# Design review: a minibinder against a type IIA topoisomerase A subunit

Target, from the A subunit of a Euryarchaeota type IIA topoisomerase: MGSYFRGDVLLAPLCIAPGRGQKTRPVVVLATRGRSDLVVSPVSGSPPFEGPVVPLSLTDFSEGGLALSGDSYLLTTRICTIRAADVVGKKGRLSEEAIRELLP

Starting binder, 85 residues: RRRRLISPREAILRALLRIIRFLEALPGFGGLVRSVARLYDKLREGRLTRRDKRKIENIMDVFDDMEPGDDPEDVARRMERILNQ

The two are predicted to dock like this:
Amino acid sequence: MGSYFRGDVLLAPLCIAPGRGQKTRPVVVLATRGRSDLVVSPVSGSPPFEGPVVPLSLTDFSEGGLALSGDSYLLTTRICTIRAADVVGKKGRLSEEAIRELLP
Amino acid sequence: RRRRLISPREAILRALLRIIRFLEALPGFGGLVRSVARLYDKLREGRLTRRDKRKIENIMDVFDDMEPGDDPEDVARRMERILNQ
Repeated sequence: MGSYFRGDVLLAPLCIAPGRGQKTRPVVVLATRGRSDLVVSPVSGSPPFEGPVVPLSLTDFSEGGLALSGDSYLLTTRICTIRAADVVGKKGRLSEEAIRELLP
Repeated sequence: RRRRLISPREAILRALLRIIRFLEALPGFGGLVRSVARLYDKLREGRLTRRDKRKIENIMDVFDDMEPGDDPEDVARRMERILNQ
């Protein structure tokens, strides 16, 4: 269980519905809460129909990245809390400029 | 510069074009290509129904979940099932 910080890009399971199976998806850490919880924003290869369109590209990463066949979008209208213990792995980290410009 | 002013409509139109190109590379899915193209046109013209929006969301999700080892024809058949509902 590593420490995670605002701007880290992780893989973590997210529920589609309560009590249903989860799907591992990319997330960006927005904040930590206590010792065990992370406030995250999901990343999707699909743009949202509603809300702000926040594109992510490889140039936004200072470490690693998301290997995709297409574009990535930060879904700032779907912010949620996950447990750090449920994190599957770390994919990278956004640059300081991207953190300031893109994250709420 | 990172905060380009792009509407959700423009972003989704681009995503649908990527799906169309993916499907065009697969023999035997011309009907599916035309179905996605119809959704593209409806989006451009502001004529999407709520059901159309759900179909677009679902096929984009299928495309986004695709992994390099997946059979592209299985991916296309999943999209076809979504559009036939």

The site centred on a target loop running from Gly45 to Val53. The binder's Ala11, Ile12, Ala15 and Met60 covered target Pro47, while its Pro8, Ile12, Leu48, Lys53, Ile56 and Glu57 surrounded target Phe49. At one edge, binder Ile6 and Pro8 lay against target Val53. At the other, binder Asp64 hydrogen-bonded to the backbone of target Gly45, and binder Asp65 formed a salt bridge with target Lys23.

All structures and effects on binding described here were predicted by computation, not measured in a laboratory.

## Step 1. V33A

V33A, in the binder's second helix, was predicted to disfavor binding. Val33 had no steady contact with the target, yet the alanine variant could not be placed on it with confidence. The contacts did not explain this, although the smaller side chain may have weakened packing within the binder. The starting design remained the parent sequence.

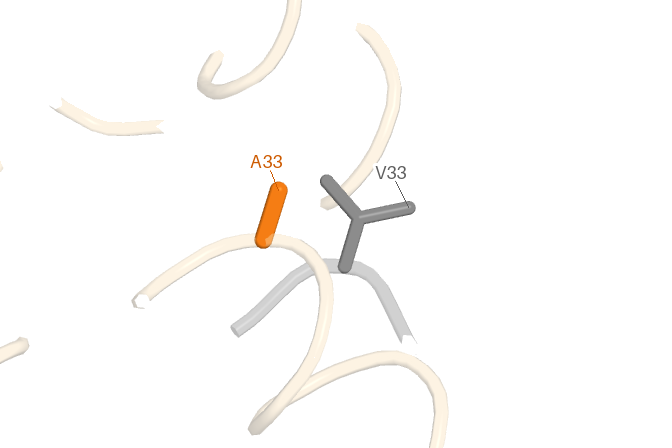
V33A, with the old side chain in gray and the new in orange; target residues, blue in close-ups, are too distant to appear here. Each close-up shows one of several predicted models, with close polar atoms joined by dashes; the text counts only contacts that most of the models share.

## Step 2. P8A

Predicted affinity after P8A was about unchanged. In the binder's first helix, Pro8 had rested against target Phe49 and Val53, and alanine kept only the Phe49 contact. The proline ring therefore seemed dispensable, but the mutation was not carried forward from this step.

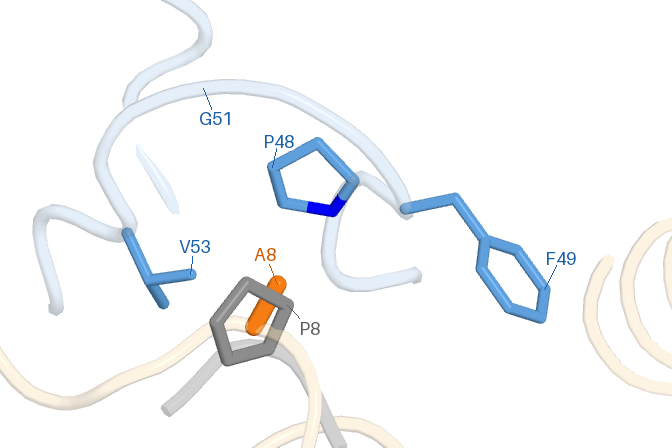
P8A beside target Pro48, Phe49, Gly51 and Val53.

## Step 3. S7W/I56R/E57Y

With S7W/I56R/E57Y, modelled affinity fell. Binder Ser7 had only grazed target Val53, whereas Ile56 and Glu57 in the third helix had both leaned on target Phe49. The variant had no reliable binding pose and was dropped. Replacing a hydrophobic neighbor of that ring with charged arginine was a plausible cause, but the mutations were not tested separately.

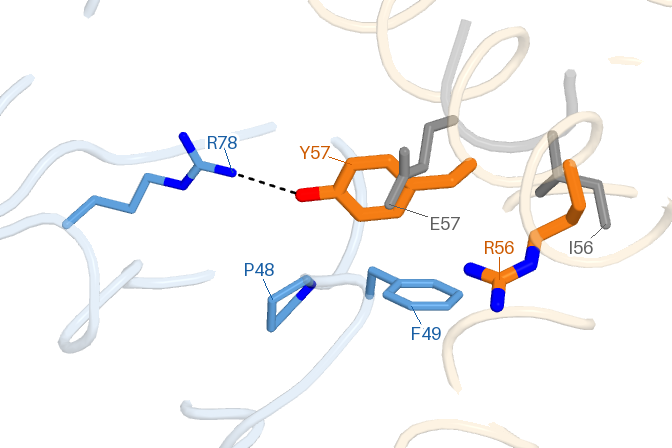
I56R/E57Y with target Pro48, Phe49 and Arg78.

## Step 4. R18Y/K53H/E57D

The R18Y/K53H/E57D variant was predicted to bind worse. Binder Arg18 had brushed target Gly70 and Asp71, and binder Lys53 and Glu57 had flanked target Phe49. No trustworthy complex emerged afterwards, and the parent sequence stood. Histidine and aspartate offer shorter aliphatic stretches to lay against a ring, which may have mattered, though the tyrosine could also have contributed.

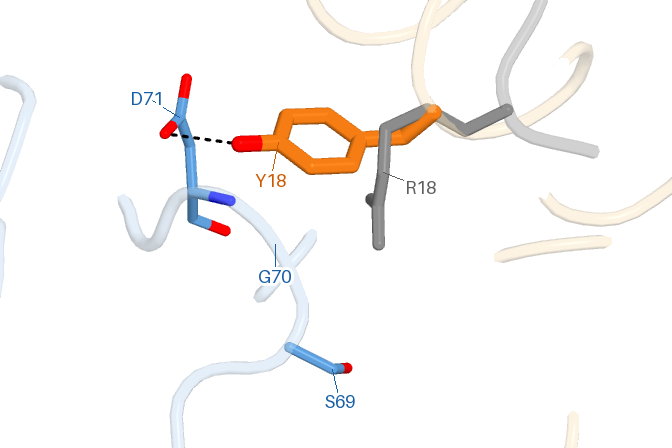
R18Y near target Ser69, Gly70 and Asp71.

## Step 5. Y40R

Y40R tightened the binder's predicted hold on the target. Neither tyrosine nor arginine at this second-helix position made a steady target contact. The gains appeared in the binder's N-terminal loop, where Arg4 formed a salt bridge with target Asp60 and Ile6 made a backbone-to-backbone hydrogen bond with target Val53. The effect was presumably indirect, perhaps a shift in how the binder settled onto the site. Y40R entered the parent sequence.

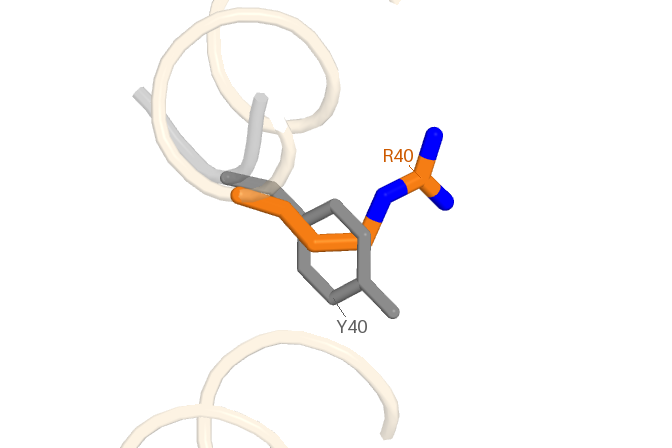
Y40R, with no target residue near enough to draw.

## Step 6. A15V

After A15V, the complex was expected to form more readily, and the mutation was kept. Like alanine before it, this first-helix valine sat against target Pro47, and its extra methyl groups probably filled the space beside the nonpolar ring better.

The binder's N-terminal loop also rearranged. Arg3 took over the salt bridge to target Asp60 from Arg4 and reached target Leu102, while Ile6 lost its backbone bond to target Val53. Binder Pro8 also lost a contact with target Glu50.

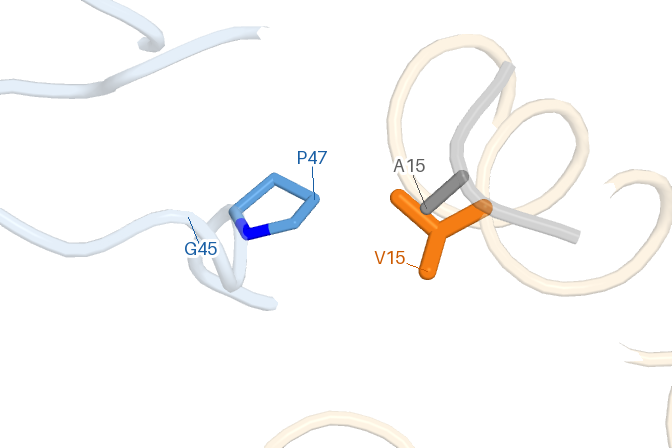
A15V next to target Gly45 and Pro47.

## Step 7. G31R/K53R/D65E

G31R/K53R/D65E favored binding in the prediction, and all three joined the parent sequence. Binder Arg53 preserved lysine's contact with target Phe49 and added a salt bridge to target Glu50, as suits a long side chain with a charged tip. Binder position 31 stayed out of contact, and Glu65 lost the faint touch that aspartate had made on target Lys23.

Elsewhere, the bridge to target Asp60 returned from binder Arg3 to Arg4, and these arginines gained contacts with target Leu103 and Leu102, respectively. Binder Pro8 left target Val53. No single mutation could be credited with the gain.

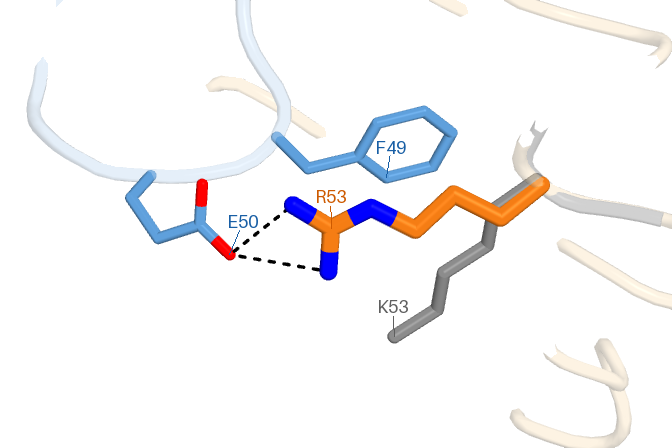
K53R with target Phe49 and Glu50, the old binder superimposed on the new pose.

## Step 8. P8A/E57L/D61E

Computed affinity after P8A/E57L/D61E improved, making this the parent sequence. Binder Ala8 kept proline's contacts with target Phe49 and Glu50 but not Gly51. Leu57 replaced a charged neighbor of target Phe49 with a hydrophobic one, likely a better match for the ring. Binder position 61 traded hydrogen bonds to target Ser46 for a salt bridge with target Lys23, which binder Glu65 also engaged in this design.

Binder Arg53 lost its bridge to target Glu50, and Arg3 left target Leu102 and Leu103. The earlier neutrality of P8A pointed toward the other two mutations without distinguishing between them.

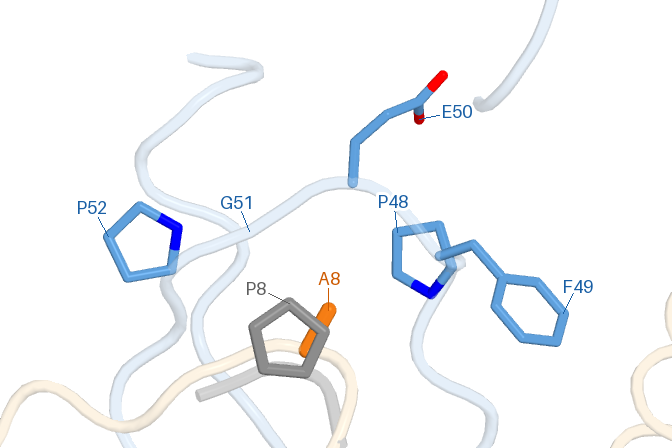
P8A along the target loop from Pro48 to Pro52.

## Step 9. R1Q/F63D/D64S

With R1Q/F63D/D64S, predicted affinity dropped, and the set was not retained. Binder Phe63 had made a backbone hydrogen bond to target Ser69, which aspartate scarcely touched. Ser64 bonded to that serine instead and stayed against target Gly45, but lacked Asp64's hydrogen bond to it. Binder position 1 went from grazing target Leu102 and Pro104 to resting on Glu101.

Although binder Ala8 gained a backbone bond to target Gly51, Ile6 left target Tyr73, and Glu61 and Glu65 both released target Lys23. The pattern suggested that the end of the third helix had shifted unfavorably.

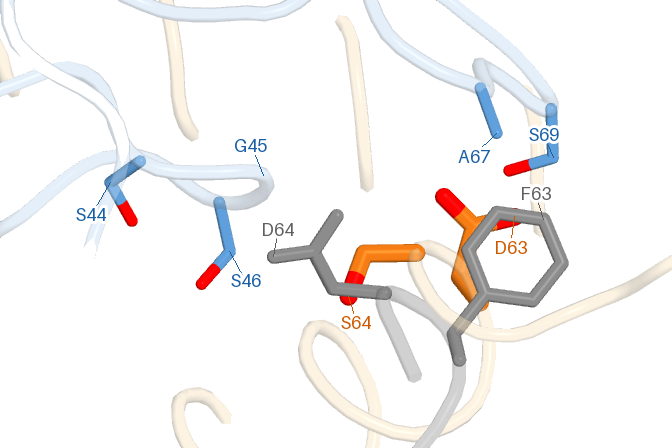
F63D/D64S with target Ser44, Gly45, Ser46, Ala67 and Ser69.

## Step 10. F63I

The F63I variant bound far worse in the model and was discarded. Binder Phe63 had contacted target Ser69 only through a backbone hydrogen bond, which isoleucine could in principle also make, yet no dependable pose remained. The aromatic side chain may have supported the binder's own structure in a way that branched isoleucine, and possibly aspartate earlier, could not.

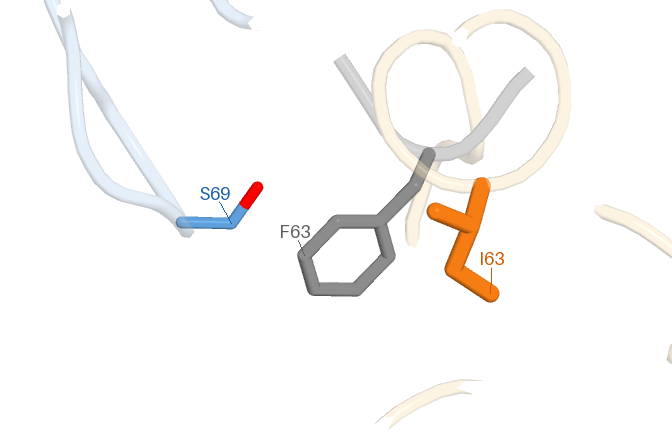
F63I beside target Ser69.

## Step 11. R50A

R50A left the predicted hold on the target neither appreciably tighter nor looser. This position in the binder's third helix made no lasting target contact as arginine or alanine, so its charge appeared to matter little. The parent sequence kept Arg50.

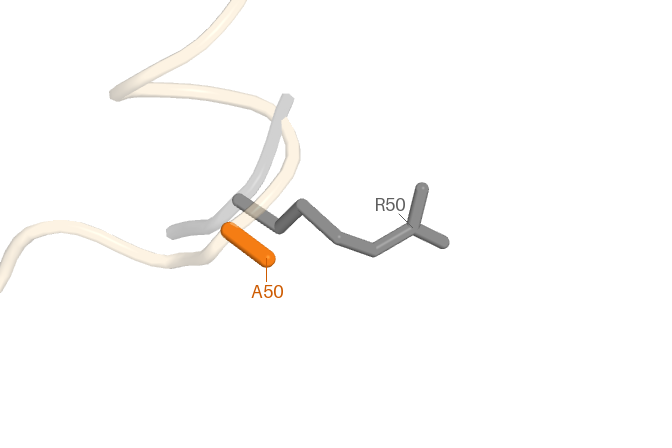
R50A, with no target residue within drawing distance.

## Step 12. S35Q

With S35Q, the complex was predicted to form about as readily as before. Neither polar side chain engaged the target from this position in the binder's second helix, consistent with the neutral result. Ser35 was retained.

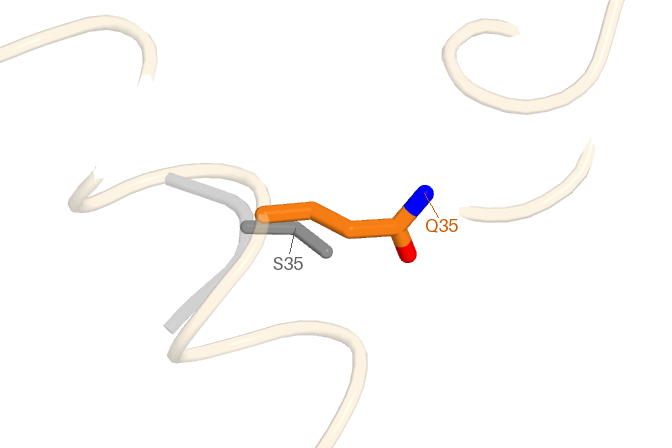
S35Q, too far from the target for any of its residues to be shown.

## Step 13. A11M/R53V/E65S

A11M/R53V/E65S, on the binding face, strongly disfavored predicted binding. In the parent sequence, Ala11 had fitted against target Pro47 and Tyr73, Arg53 had lain on target Phe49, and Glu65 had paired with target Lys23. The variant could not be positioned reliably and was set aside. Crowding by methionine, valine's shorter reach and the lost negative charge were all possible causes.

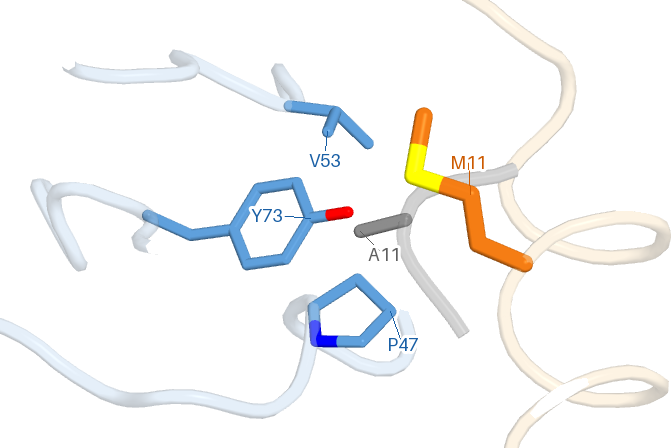
A11M among target Pro47, Val53 and Tyr73.

## Step 14. R18K/L57Y/E65I

Modelled affinity after R18K/L57Y/E65I was sharply reduced. Binder Arg18 had hydrogen-bonded to the backbone of target Ser69 and rested on Gly70, whereas lysine paired with target Asp71. Binder Tyr57 only skimmed target Phe49 and Arg25, where leucine had packed against the phenylalanine, and Ile65 gave up the salt bridge to target Lys23.

The new ion pair and an added contact between binder Glu61 and target Ser46 apparently did not offset these losses. The parent sequence was unchanged.

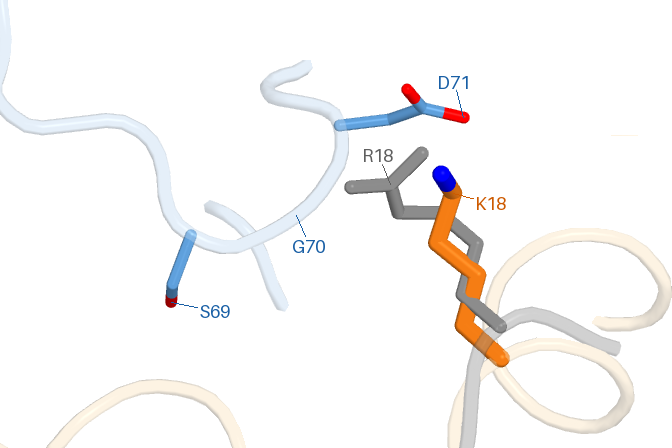
R18K with target Ser69, Gly70 and Asp71.

## Step 15. L57V

With L57V, the binder's computed affinity fell, so leucine stayed. Valine still contacted target Phe49, but binder Glu61, a helical turn away, lost its salt bridge to target Lys23. Hydrophobicity alone seemed insufficient at position 57. Leucine's longer reach and greater preference for helices may have seated the third helix better.

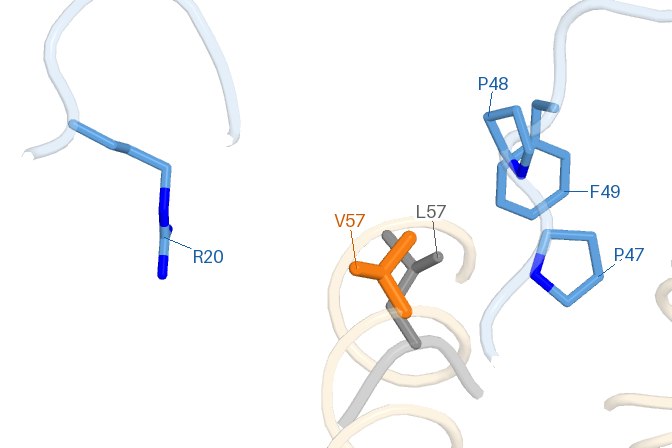
L57V with target Arg20, Pro47, Pro48 and Phe49.

## Step 16. R4K/I6E/E65A

The R4K/I6E/E65A variant was predicted to bind much worse and was not kept. Binder Arg4 had lain against target Leu102, Ile6 had combined a backbone bond to target Val53 with packing against Pro55 and Tyr73, and Glu65 had bridged to target Lys23. No credible bound arrangement survived. Placing a carboxylate on Ile6's nonpolar patch was a likely penalty, though it could not be separated from the other changes.

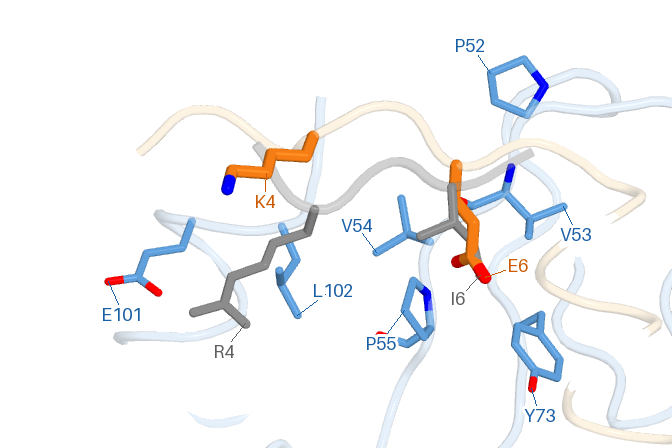
R4K/I6E overlaid on the earlier design's pose, with target residues including Val53, Pro55, Tyr73 and Leu102.

## Step 17. R1E/L5M/A11W

R1E/L5M/A11W greatly loosened the predicted hold, and the parent sequence stood. Binder Arg1 had been marginal, Leu5 had nestled against target Pro52 and Val54, and Ala11 had met target Pro47 and Tyr73. The variant's pose was too uncertain to interpret. Tryptophan may have overfilled position 11, as suspected for methionine, but neither was tested alone.

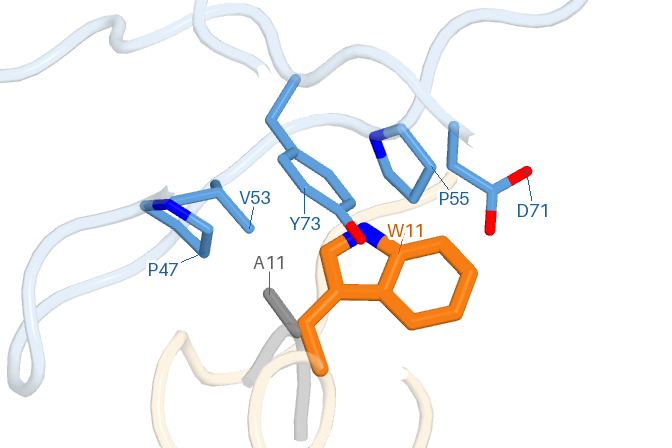
A11W with target Pro47, Val53, Pro55, Asp71 and Tyr73.

## The best design

The design from step 8 was best overall, with far better predicted binding than the start and a confidently modelled interface. It carried P8A/A15V/G31R/Y40R/K53R/E57L/D61E/D65E.

Final sequence: RRRRLISAREAILRVLLRIIRFLEALPGFGRLVRSVARLRDKLREGRLTRRDRRKILNIMEVFDEMEPGDDPEDVARRMERILNQ

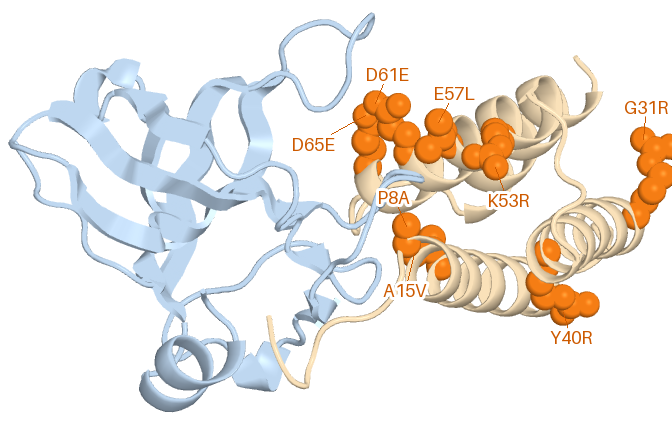
The final complex, with the target in pale blue, the binder in pale orange and side chains that differ from the start as orange spheres.

## What this target wants from a binder

The predictions favored a closely fitted nonpolar surface around target Pro47, Phe49 and Tyr73. Binder Ala11, Ile12, Val15 and Met60 covered the proline, while Ala8, Ile12, Leu48, Arg53, Ile56 and Leu57 enclosed the phenylalanine. Single mutations supported valine over alanine at position 15 and leucine over valine at 57. Hydrophobic Leu5 and Ile6 extended this surface, with Ile6 reaching target Tyr73 and pairing with the backbone of target Val53.

At the polar rim, the favored design offered Glu61 and Glu65 to target Lys23, and Asp64 and Arg18 to the target backbone at Gly45 and Ser69, respectively. The predictions also preferred phenylalanine at binder position 63 and arginine at 40 and, in the starting design, valine at 33, for reasons that direct contacts did not reveal. The mutations at positions 35 and 50 made little difference.

The clearest change to avoid was F63I, followed by L57V and V33A. On the less certain evidence of combined mutations, the predictions also argued against bulk at binder position 11, charge at 6 or 56, tyrosine at 57, shorter side chains at 53 and removal of the acid at 65.